The target is a dynein heavy chain linker domain-containing protein from Opisthokonta.

Target sequence: MAMKLSPYYKQFEEDALAWEDKLNRINALFDVWIDVQRRWVYLEGIFTGSADIKHLLPIETSRFQGVSTEFLGLMKRVAKSPLVIDVLNIPNSQRQLERLADLLGKIQKALGEYLERERSSFPRQVIFEWPALYFVNVV

Starting nanobody, numbered sequentially along the chain: EVQLVESGGGLVQAGGSLGLSCSASGLILFIYDTGWYRQAPGKQREFVARISSRGSTGYADTVKGRFTISRDNAKNTVYLQMNSLKPEDTAVYYCSSLTLFDERYWGQGTLVTVSS

This is the structural model for those sequences.
């Protein structure tokens, strides 16, 4: 009886709910951060490794450069923080990451549409012209 | 630099046909939604036809059955075939493309005049 009615029980419950909220906010932030970072690393490799993509998709290239500037800036701010929980104190970081994830998704969609149509345009030519010797050996 | 260039406009008699084309540079049309709008003198620009990235088409009610939009991906060109033209179809016709970032690009327009 007394434990549920005591001031110490209520204070413990309030502290536990506050910590649960902080942990949930940290998890939500890192979920979107990991999504942004995964997409950014993938696209950075493609845009860095192909001059042709930059010329073929200039709109998406410009948007990716903006995303890269923002994401690298956020990484610099986090690298200066001594504590993981201090990431929650970076103003609007989750909203910024959510916007970056949306932009990266759109960039990736445009790239995927282009590459899928280019691959479909050349499948027989690639089979017969480039690895003809390997193709014969595999059969 | 993104550029959309319309061609094929001109003078045609009512009941006639005319084909418009829109060529793009700096923008690959099959990635985006592309379409045609028109603006008659003293009126607001109005939707005519669209073709989505996946090839789905849509038309304004005033042109359904008379106009056909199509796309040639190899030429990076969108077409509008206009049949059974009426004087009410007289307008400047604009090609437009909507990027995945909700940015809309416009061509310079091509004038279509349908005489009675």
């Amino acid at each position: 009886m007394a434990m549920k009615l005591s001031p110490y029980y209520k204070q413990f419950e309030e502290d536990a709910l506050a910590w649960e909220d902080k942990l949930n906010r940290i998890n939500a932030l890192f979920d979107v951060w990991i999504d942004v970072q995964r997409r950014w690393v993938y696209l950075e490799g493609i845009f860095t490794g192909s001059a042709d993509i930059k010329h073929l998709l200039p709109i998406e290239t410009s948007r990716f450069q903006g995303v890269s500037t923002e994401f690298l800036g956020l990484m610099k701010r986090v690298a200066k923080s001594p504590l993981v929980i201090d990431v929650l104190n970076i103003p609007n970081s989750q909203r910024q990451l959510e916007r970056l994830a949306d932009l990266l998704g759109k960039i990736q969609k445009a790239l995927g549409e282009y590459l899928e149509r280019e691959r479909s345009s050349f499948p027989r030519q690639v089979i017969f012209e480039w690895p003809a010797l390997y193709f014969v050996n595999v059969v | 630099e993104v550029q959309l260039v319309e061609s094929g406009g001109g003078l045609v008699q009512a009941g006639g046909s005319l084909g418009l084309s829109c060529s793009a540079s700096g923008l690959i049309l099959f990635i985006y939604d592309t379409g045609w709008y028109r603006q008659a003198p003293g009126k607001q620009r109005e939707f005519v036809a669209r073709i989505s990235s996946r090839g789905s088409t849509g038309y304004a009610d005033t042109v359904k059955g008379r106009f056909t939009i199509s796309r040639d991906n190899a030429k990076n060109t969108v077409y509008l075939q206009m049949n059974s033209l009426k004087p009410e179809d007289t307008a400047v016709y604009y090609c437009s493309s909507l990027t995945l970032f909700d940015e809309r690009y416009w061509g310079q327009g091509t004038l279509v005049t349908v005489s009675s």

Every structure and binding outcome here is a computed prediction, with no experimental measurement behind it.

Are glycine in place of Phe101 and asparagine in place of Glu103 likely to reinforce binding? In the binder's CDR3 loop, Phe101 nestles among the target's Ile59, Glu60, Arg63, Leu103, Lys106 and Ile107, while Glu103 forms a salt bridge with Arg63.

No, they are predicted to undermine it badly, and the mutant cannot be placed reliably on the target. Losing a well-packed ring and a charge pair together probably removes too much support.

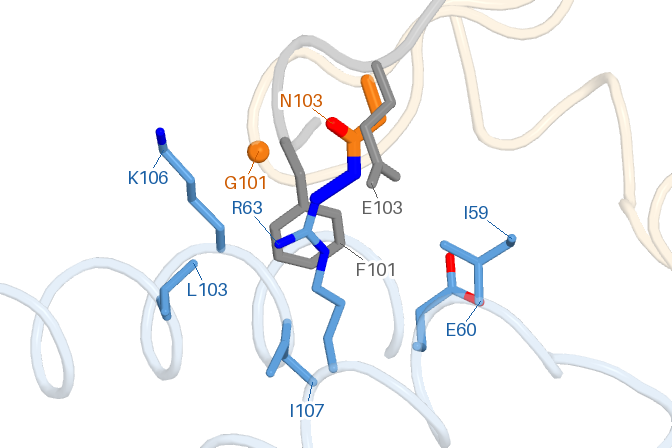
Gly101 and Asn103 near target Ile59, Arg63 and Leu103, with old side chains gray, new ones orange and target residues blue. In every panel, a dashed line is a polar contact in that particular model; only those that persist from model to model count as bonds in the text.

Is the nanobody predicted to bind worse than the incumbent, the best design so far, with isoleucine in place of both Tyr32 and Leu100? Tyr32, in CDR1, hydrogen-bonds to the target's Glu60, and Leu100 rests against its Lys106, Lys109 and Ala110.

Yes, predicted binding is far worse, and no trustworthy pose emerges. Isoleucine's side chain cannot hydrogen-bond, and it branches closer to the backbone than leucine's, so either change could be responsible.

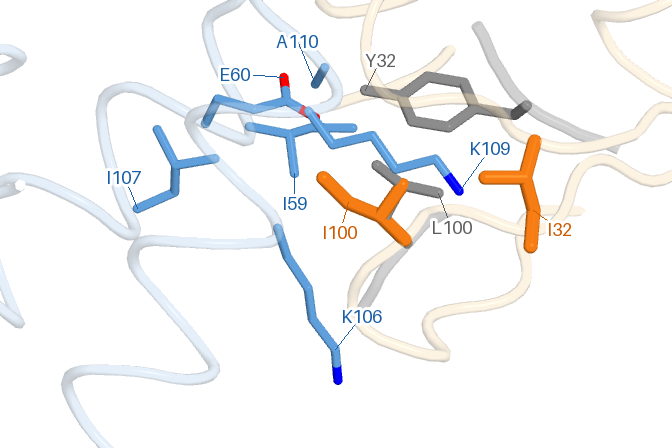
Ile32 and Ile100, laid onto the incumbent's pose, near target Glu60, Lys106 and Ala110.

Is alanine in place of Glu103 an upgrade? This removes the binder's partner for the target's Arg63 and changes nothing else.

No, it is a predicted downgrade. Ala103 makes no lasting contact with the target, which suggests that the salt bridge is worth keeping.

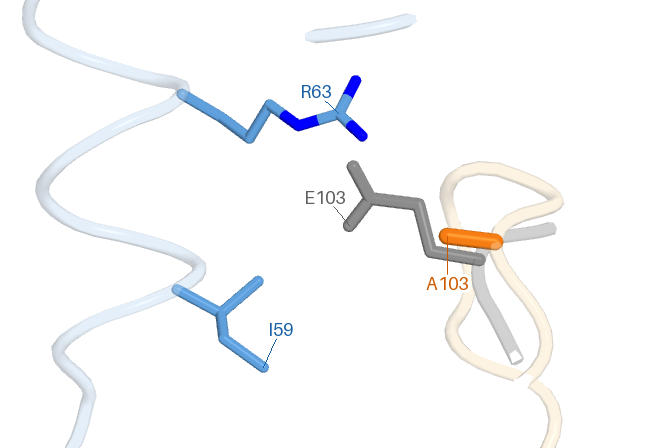
Alanine in place of Glu103, with target Ile59 and Arg63.

Is tyrosine in place of both Ile28 and Ile31 expected to make the binder stickier? In CDR1, Ile28 touches the target's Leu56 and Tyr114, and Ile31 touches its Ala110.

No, the mutant is predicted to be much less sticky, and its position on the target is uncertain. Two large rings may crowd a surface that accommodates compact aliphatic side chains.

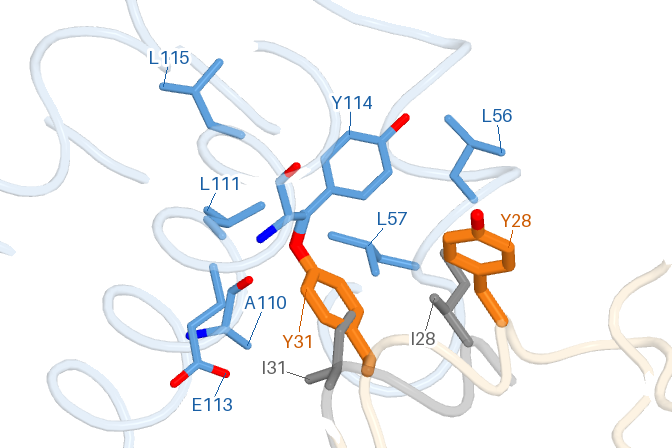
Tyr28 and Tyr31 near target Leu56, Ala110 and Tyr114.

Do lysine in place of Phe30 and asparagine in place of Ser52 improve or worsen predicted binding? Phe30 lies against the target's Tyr114 and Arg117, whereas Ser52, in CDR2, has no persistent contact.

They are predicted to worsen it. Lys30 forms a salt bridge with the target's Glu113, which the binder's Ile31 now also touches, and Asn52 stays unengaged. But Ile28 loses the target's Leu56, and Leu100 loses Lys109 and Ala110. The lost packing may outweigh the new charge pair, though neither change can be blamed individually.

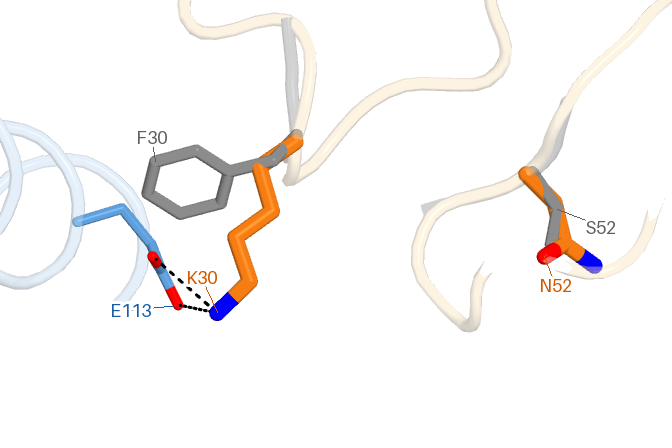
Lys30 and Asn52 with target Glu113, the old binder laid onto the new pose.

Is the interaction likely to be strengthened by arginine in place of Tyr32 and phenylalanine in place of Tyr105? The first tyrosine hydrogen-bonds to the target's Glu60, and the second, in CDR3, leans on its Ile59.

No, it is likely weakened. Arg32 makes a salt bridge with Glu60, and Phe105 keeps Ile59. Meanwhile, the binder's Ile31 shifts to the target's Glu113 and Tyr114, and both Ile31 and Leu100 leave Ala110. Perhaps a flexible arginine supports the surrounding loops less well than a ring does.

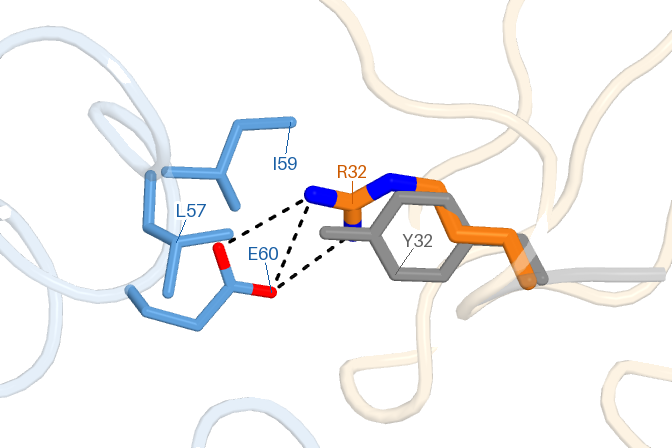
Arginine in place of Tyr32, with target Leu57, Ile59 and Glu60.

Is this predicted to be a worse binder than the incumbent with phenylalanine in place of Leu100? The leucine covers the target's Lys106, Lys109 and Ala110.

No, it is predicted to bind better, and becomes the incumbent. Phe100 keeps Lys109 and Ala110 but gives up Lys106, while the binder's Ile31 trades Ala110 for Glu113 and Tyr114. A flat ring plausibly fits well over the small alanine and the hydrocarbon stem of Lys109.

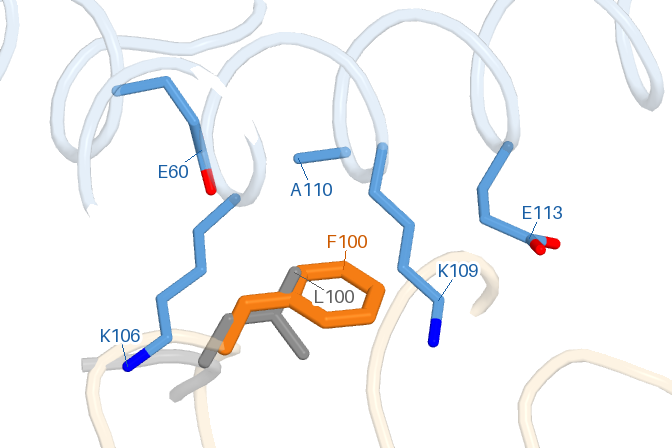
Phenylalanine in place of Leu100, with target Lys106, Lys109, Ala110 and Glu113.

Are alanine in place of Gly26 and methionine in place of Phe100 an upgrade? Gly26, in CDR1, only grazes the target's Pro58, and Phe100 sits on its Lys109 and Ala110.

No, the prediction is a downgrade, so Phe100 stays. Both new residues touch the same partners as before, so the contacts do little to explain the drop. Methionine may pay a price for its flexibility, but the alanine could also contribute.

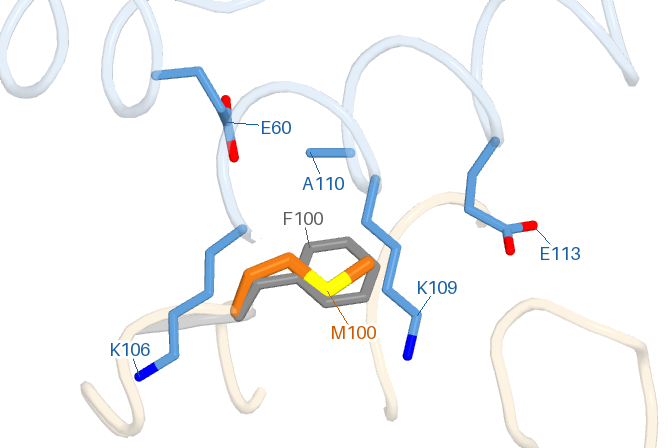
Methionine in place of Phe100, with target Lys109 and Ala110.

Are methionine in place of Leu27 and leucine in place of Ile28 expected to make the binder stickier? Leu27 meets the target's Ile59, and Ile28 meets its Leu56 and Tyr114.

Yes, it is predicted to be stickier, and both changes carry forward. The partners are unchanged and the side chains remain hydrophobic. A subtly better fit is a reasonable guess, with the credit belonging to the pair.

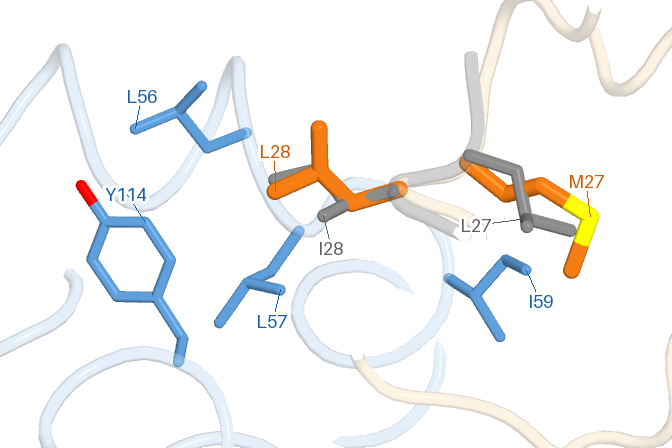
Met27 and Leu28 with target Leu56, Ile59 and Tyr114.

Do aspartate in place of Phe30 and arginine in place of Phe101 help or hurt? Phe30 still lies against the target's Tyr114 and Arg117, and Phe101 fills the pocket between its Ile59 and Ile107.

They are predicted to hurt greatly, leaving no dependable pose. Arginine would bring positive charge into a partly hydrophobic pocket bordered by the target's Arg63 and Lys106, while aspartate might be repelled by its Glu113 and Glu118. Either could be costly.

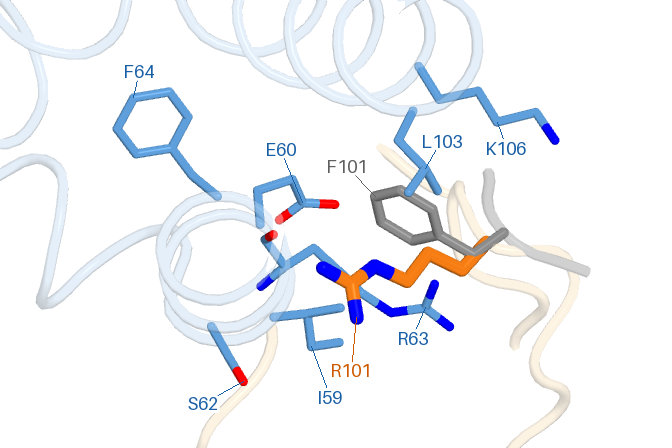
Arginine in place of Phe101, laid onto the incumbent's pose, with target Ile59, Arg63, Leu103 and Lys106.

Are phenylalanine in place of Gly26 and lysine in place of Phe30 likely to reinforce the interaction? Gly26 brushes the target's Pro58 and Ile59, and Phe30 has kept its contacts with Tyr114 and Arg117.

Yes, it is likely reinforced, and this mutant takes over as incumbent. Phe26 remains peripheral, while Lys30 forms a salt bridge with the target's Glu118. The binder's Ser53 and Phe100 gain packing against Glu113, and Arg54 against Arg117. Its framework Arg71 is no longer close to the like-charged Arg117, though Leu28 loses Leu56.

Lys30 also appeared in an earlier, unsuccessful mutant, where it paired with Glu113. Its value may depend on which glutamate it reaches and on the accompanying changes.

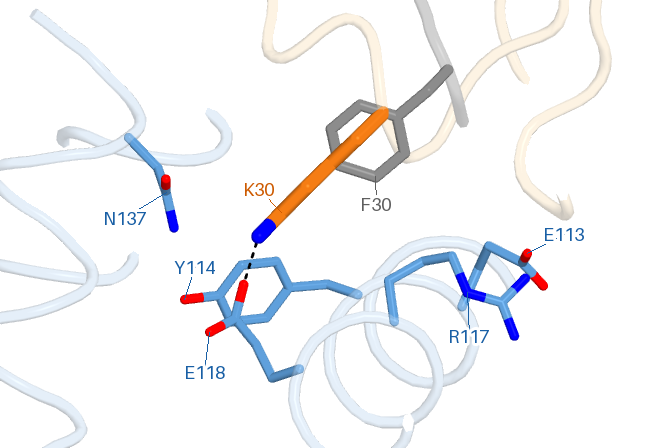
Lysine in place of Phe30, with target Glu113, Tyr114, Arg117 and Glu118.

Is the nanobody expected to bind worse than the incumbent with glycine in place of Ser53 and tryptophan in place of Phe101? Ser53, in CDR2, touches and hydrogen-bonds to the target's Glu113, while Phe101 reaches the target's Leu103 in its pocket.

Yes, predicted binding is much worse. Gly53 loses Glu113, although it and Lys30 make backbone hydrogen bonds with the target's Arg117. Trp101 keeps most of the pocket contacts but misses Leu103, and the binder's Thr99 comes off Ile59. The larger ring may seat poorly, and the missing serine hydroxyl may add to the loss.

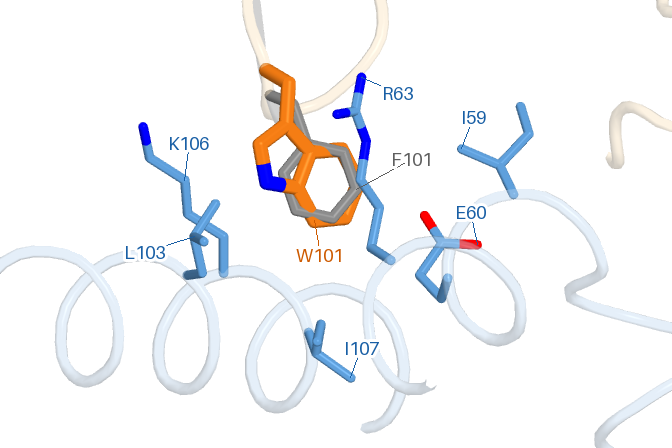
Tryptophan in place of Phe101, with target Ile59, Arg63, Leu103 and Ile107.

Is tyrosine in place of Leu28 an upgrade? The leucine rests on the target's Tyr114.

No, it is predicted to be a step down. Tyr28 still touches Tyr114, so the contacts offer no clear cause. Together with the earlier double-tyrosine mutant, this suggests that the position prefers a smaller, aliphatic side chain.

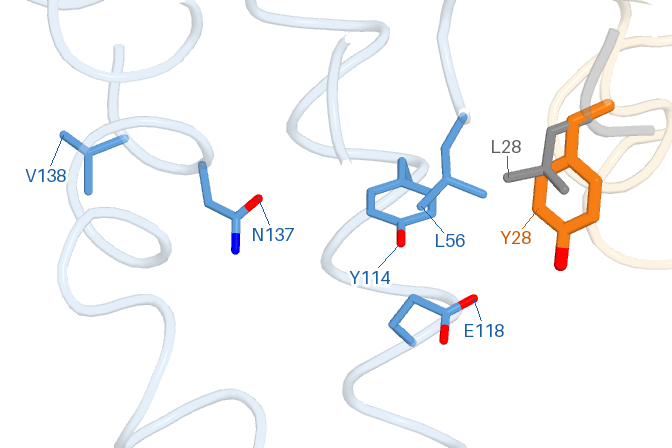
Tyrosine in place of Leu28, with target Leu56, Tyr114 and Glu118.

Is glutamate in place of Ser53 predicted to make the binder stickier? The serine's hydrogen-bond partner is the target's Glu113.

No, it is expected to be less sticky. Glu53 still packs against Glu113 and gains a backbone hydrogen bond with the target's Arg117. However, it replaces the bond to Glu113 with two negative charges side by side, which probably repel.

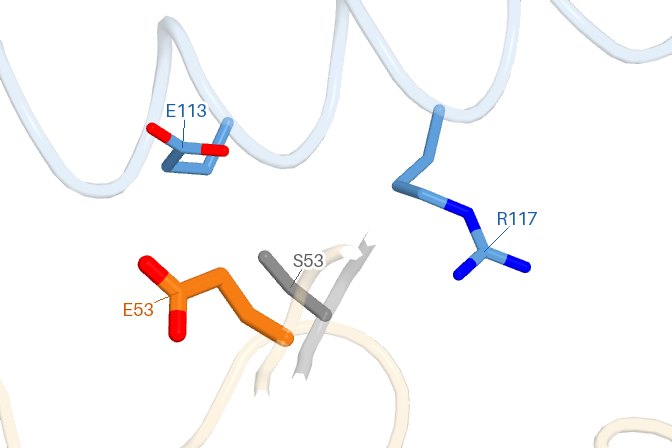
Glutamate in place of Ser53, with target Glu113 and Arg117.

Do tyrosine in place of Ser53 and glycine in place of Arg54 improve or worsen modelled binding? Both old residues engage the target's Glu113, by a hydrogen bond and a salt bridge respectively. Arg54 also lies against the target's Arg117 despite their like charges.

They are predicted to worsen it sharply. Tyr53 makes a backbone hydrogen bond with Arg117, which Gly54 scarcely reaches. Neither holds Glu113, a likely source of the loss.

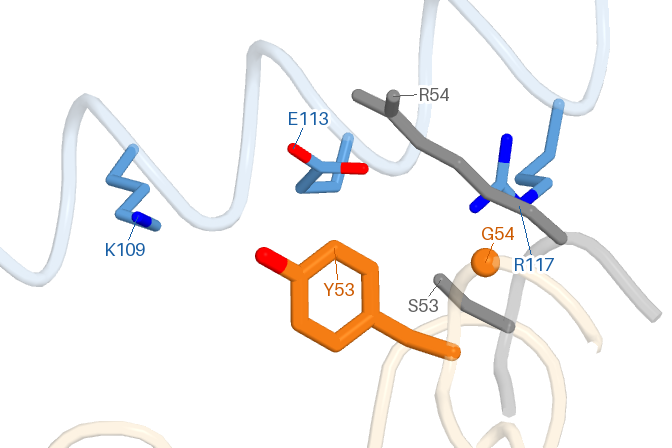
Tyr53 and Gly54 with target Lys109, Glu113 and Arg117.

Is binding likely to be reinforced by tyrosine in place of Ser53 with aspartate in place of Arg54? The residues replaced are again the binder's polar links to the target's Glu113.

No, it is likely undermined, and the incumbent stays. Tyr53 packs against the target's Arg117, Asp54 finds no stable partner, and the binder's Ile31 loses Glu113. Giving up that glutamate again seems costly, although the contacts do not explain why the drop is smaller than with Gly54.

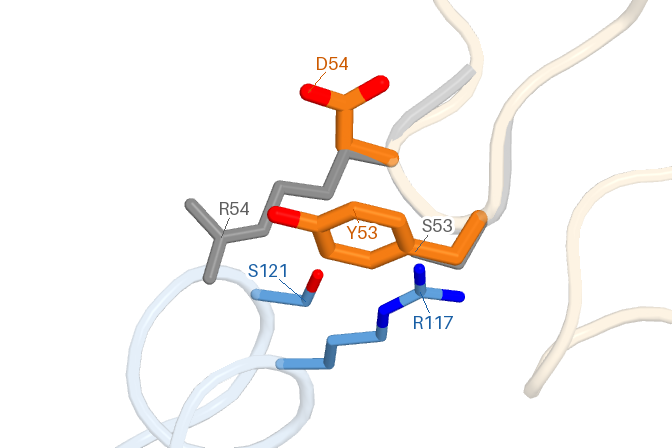
Tyr53 and Asp54 with target Arg117 and Ser121, the old binder laid onto the new pose.

The best design overall carries Phe26, Met27, Leu28, Lys30 and Phe100. It is predicted to bind far better than the starting nanobody, with a confidently modelled interface.

Final sequence: EVQLVESGGGLVQAGGSLGLSCSASFMLLKIYDTGWYRQAPGKQREFVARISSRGSTGYADTVKGRFTISRDNAKNTVYLQMNSLKPEDTAVYYCSSLTFFDERYWGQGTLVTVSS

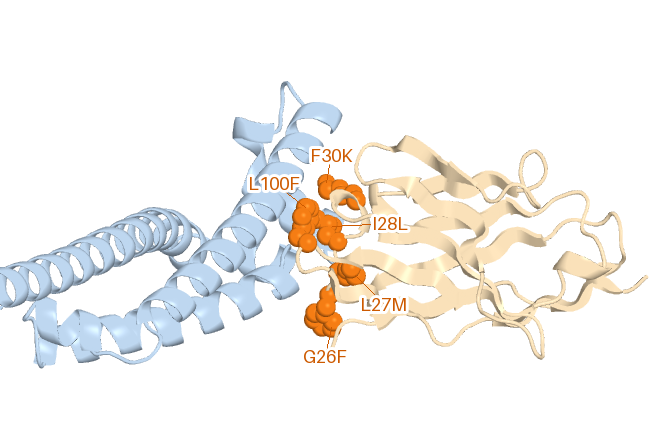
The final complex, with the target pale blue, the binder pale orange and side chains that differ from the start as orange spheres.

Against this helical surface, the predictions favor a hydrophobic center bordered by matched polar contacts. The binder's Phe101 fills the pocket lined by the target's Ile59, Leu103 and Ile107, and Phe100 covers Lys109 and Ala110. Aliphatic side chains suit binder positions 27, 28 and 31, which meet the target's Ile59, Tyr114 and Leu57.

Around that center, the predictions favor Glu103 opposite the target's Arg63, Tyr32 opposite Glu60, and Ser53 and Arg54 opposite Glu113. Lys30 appears useful when it reaches Glu118, though it was never tested alone.

They argue against tyrosine at binder position 28, glutamate at 53, and removing the charge at 103. Every mutant that replaced Phe101 also fared far worse in prediction, always alongside another change. New salt bridges deserve caution too, since the mutants that gained one while loosening the packing at position 100 were predicted to bind worse.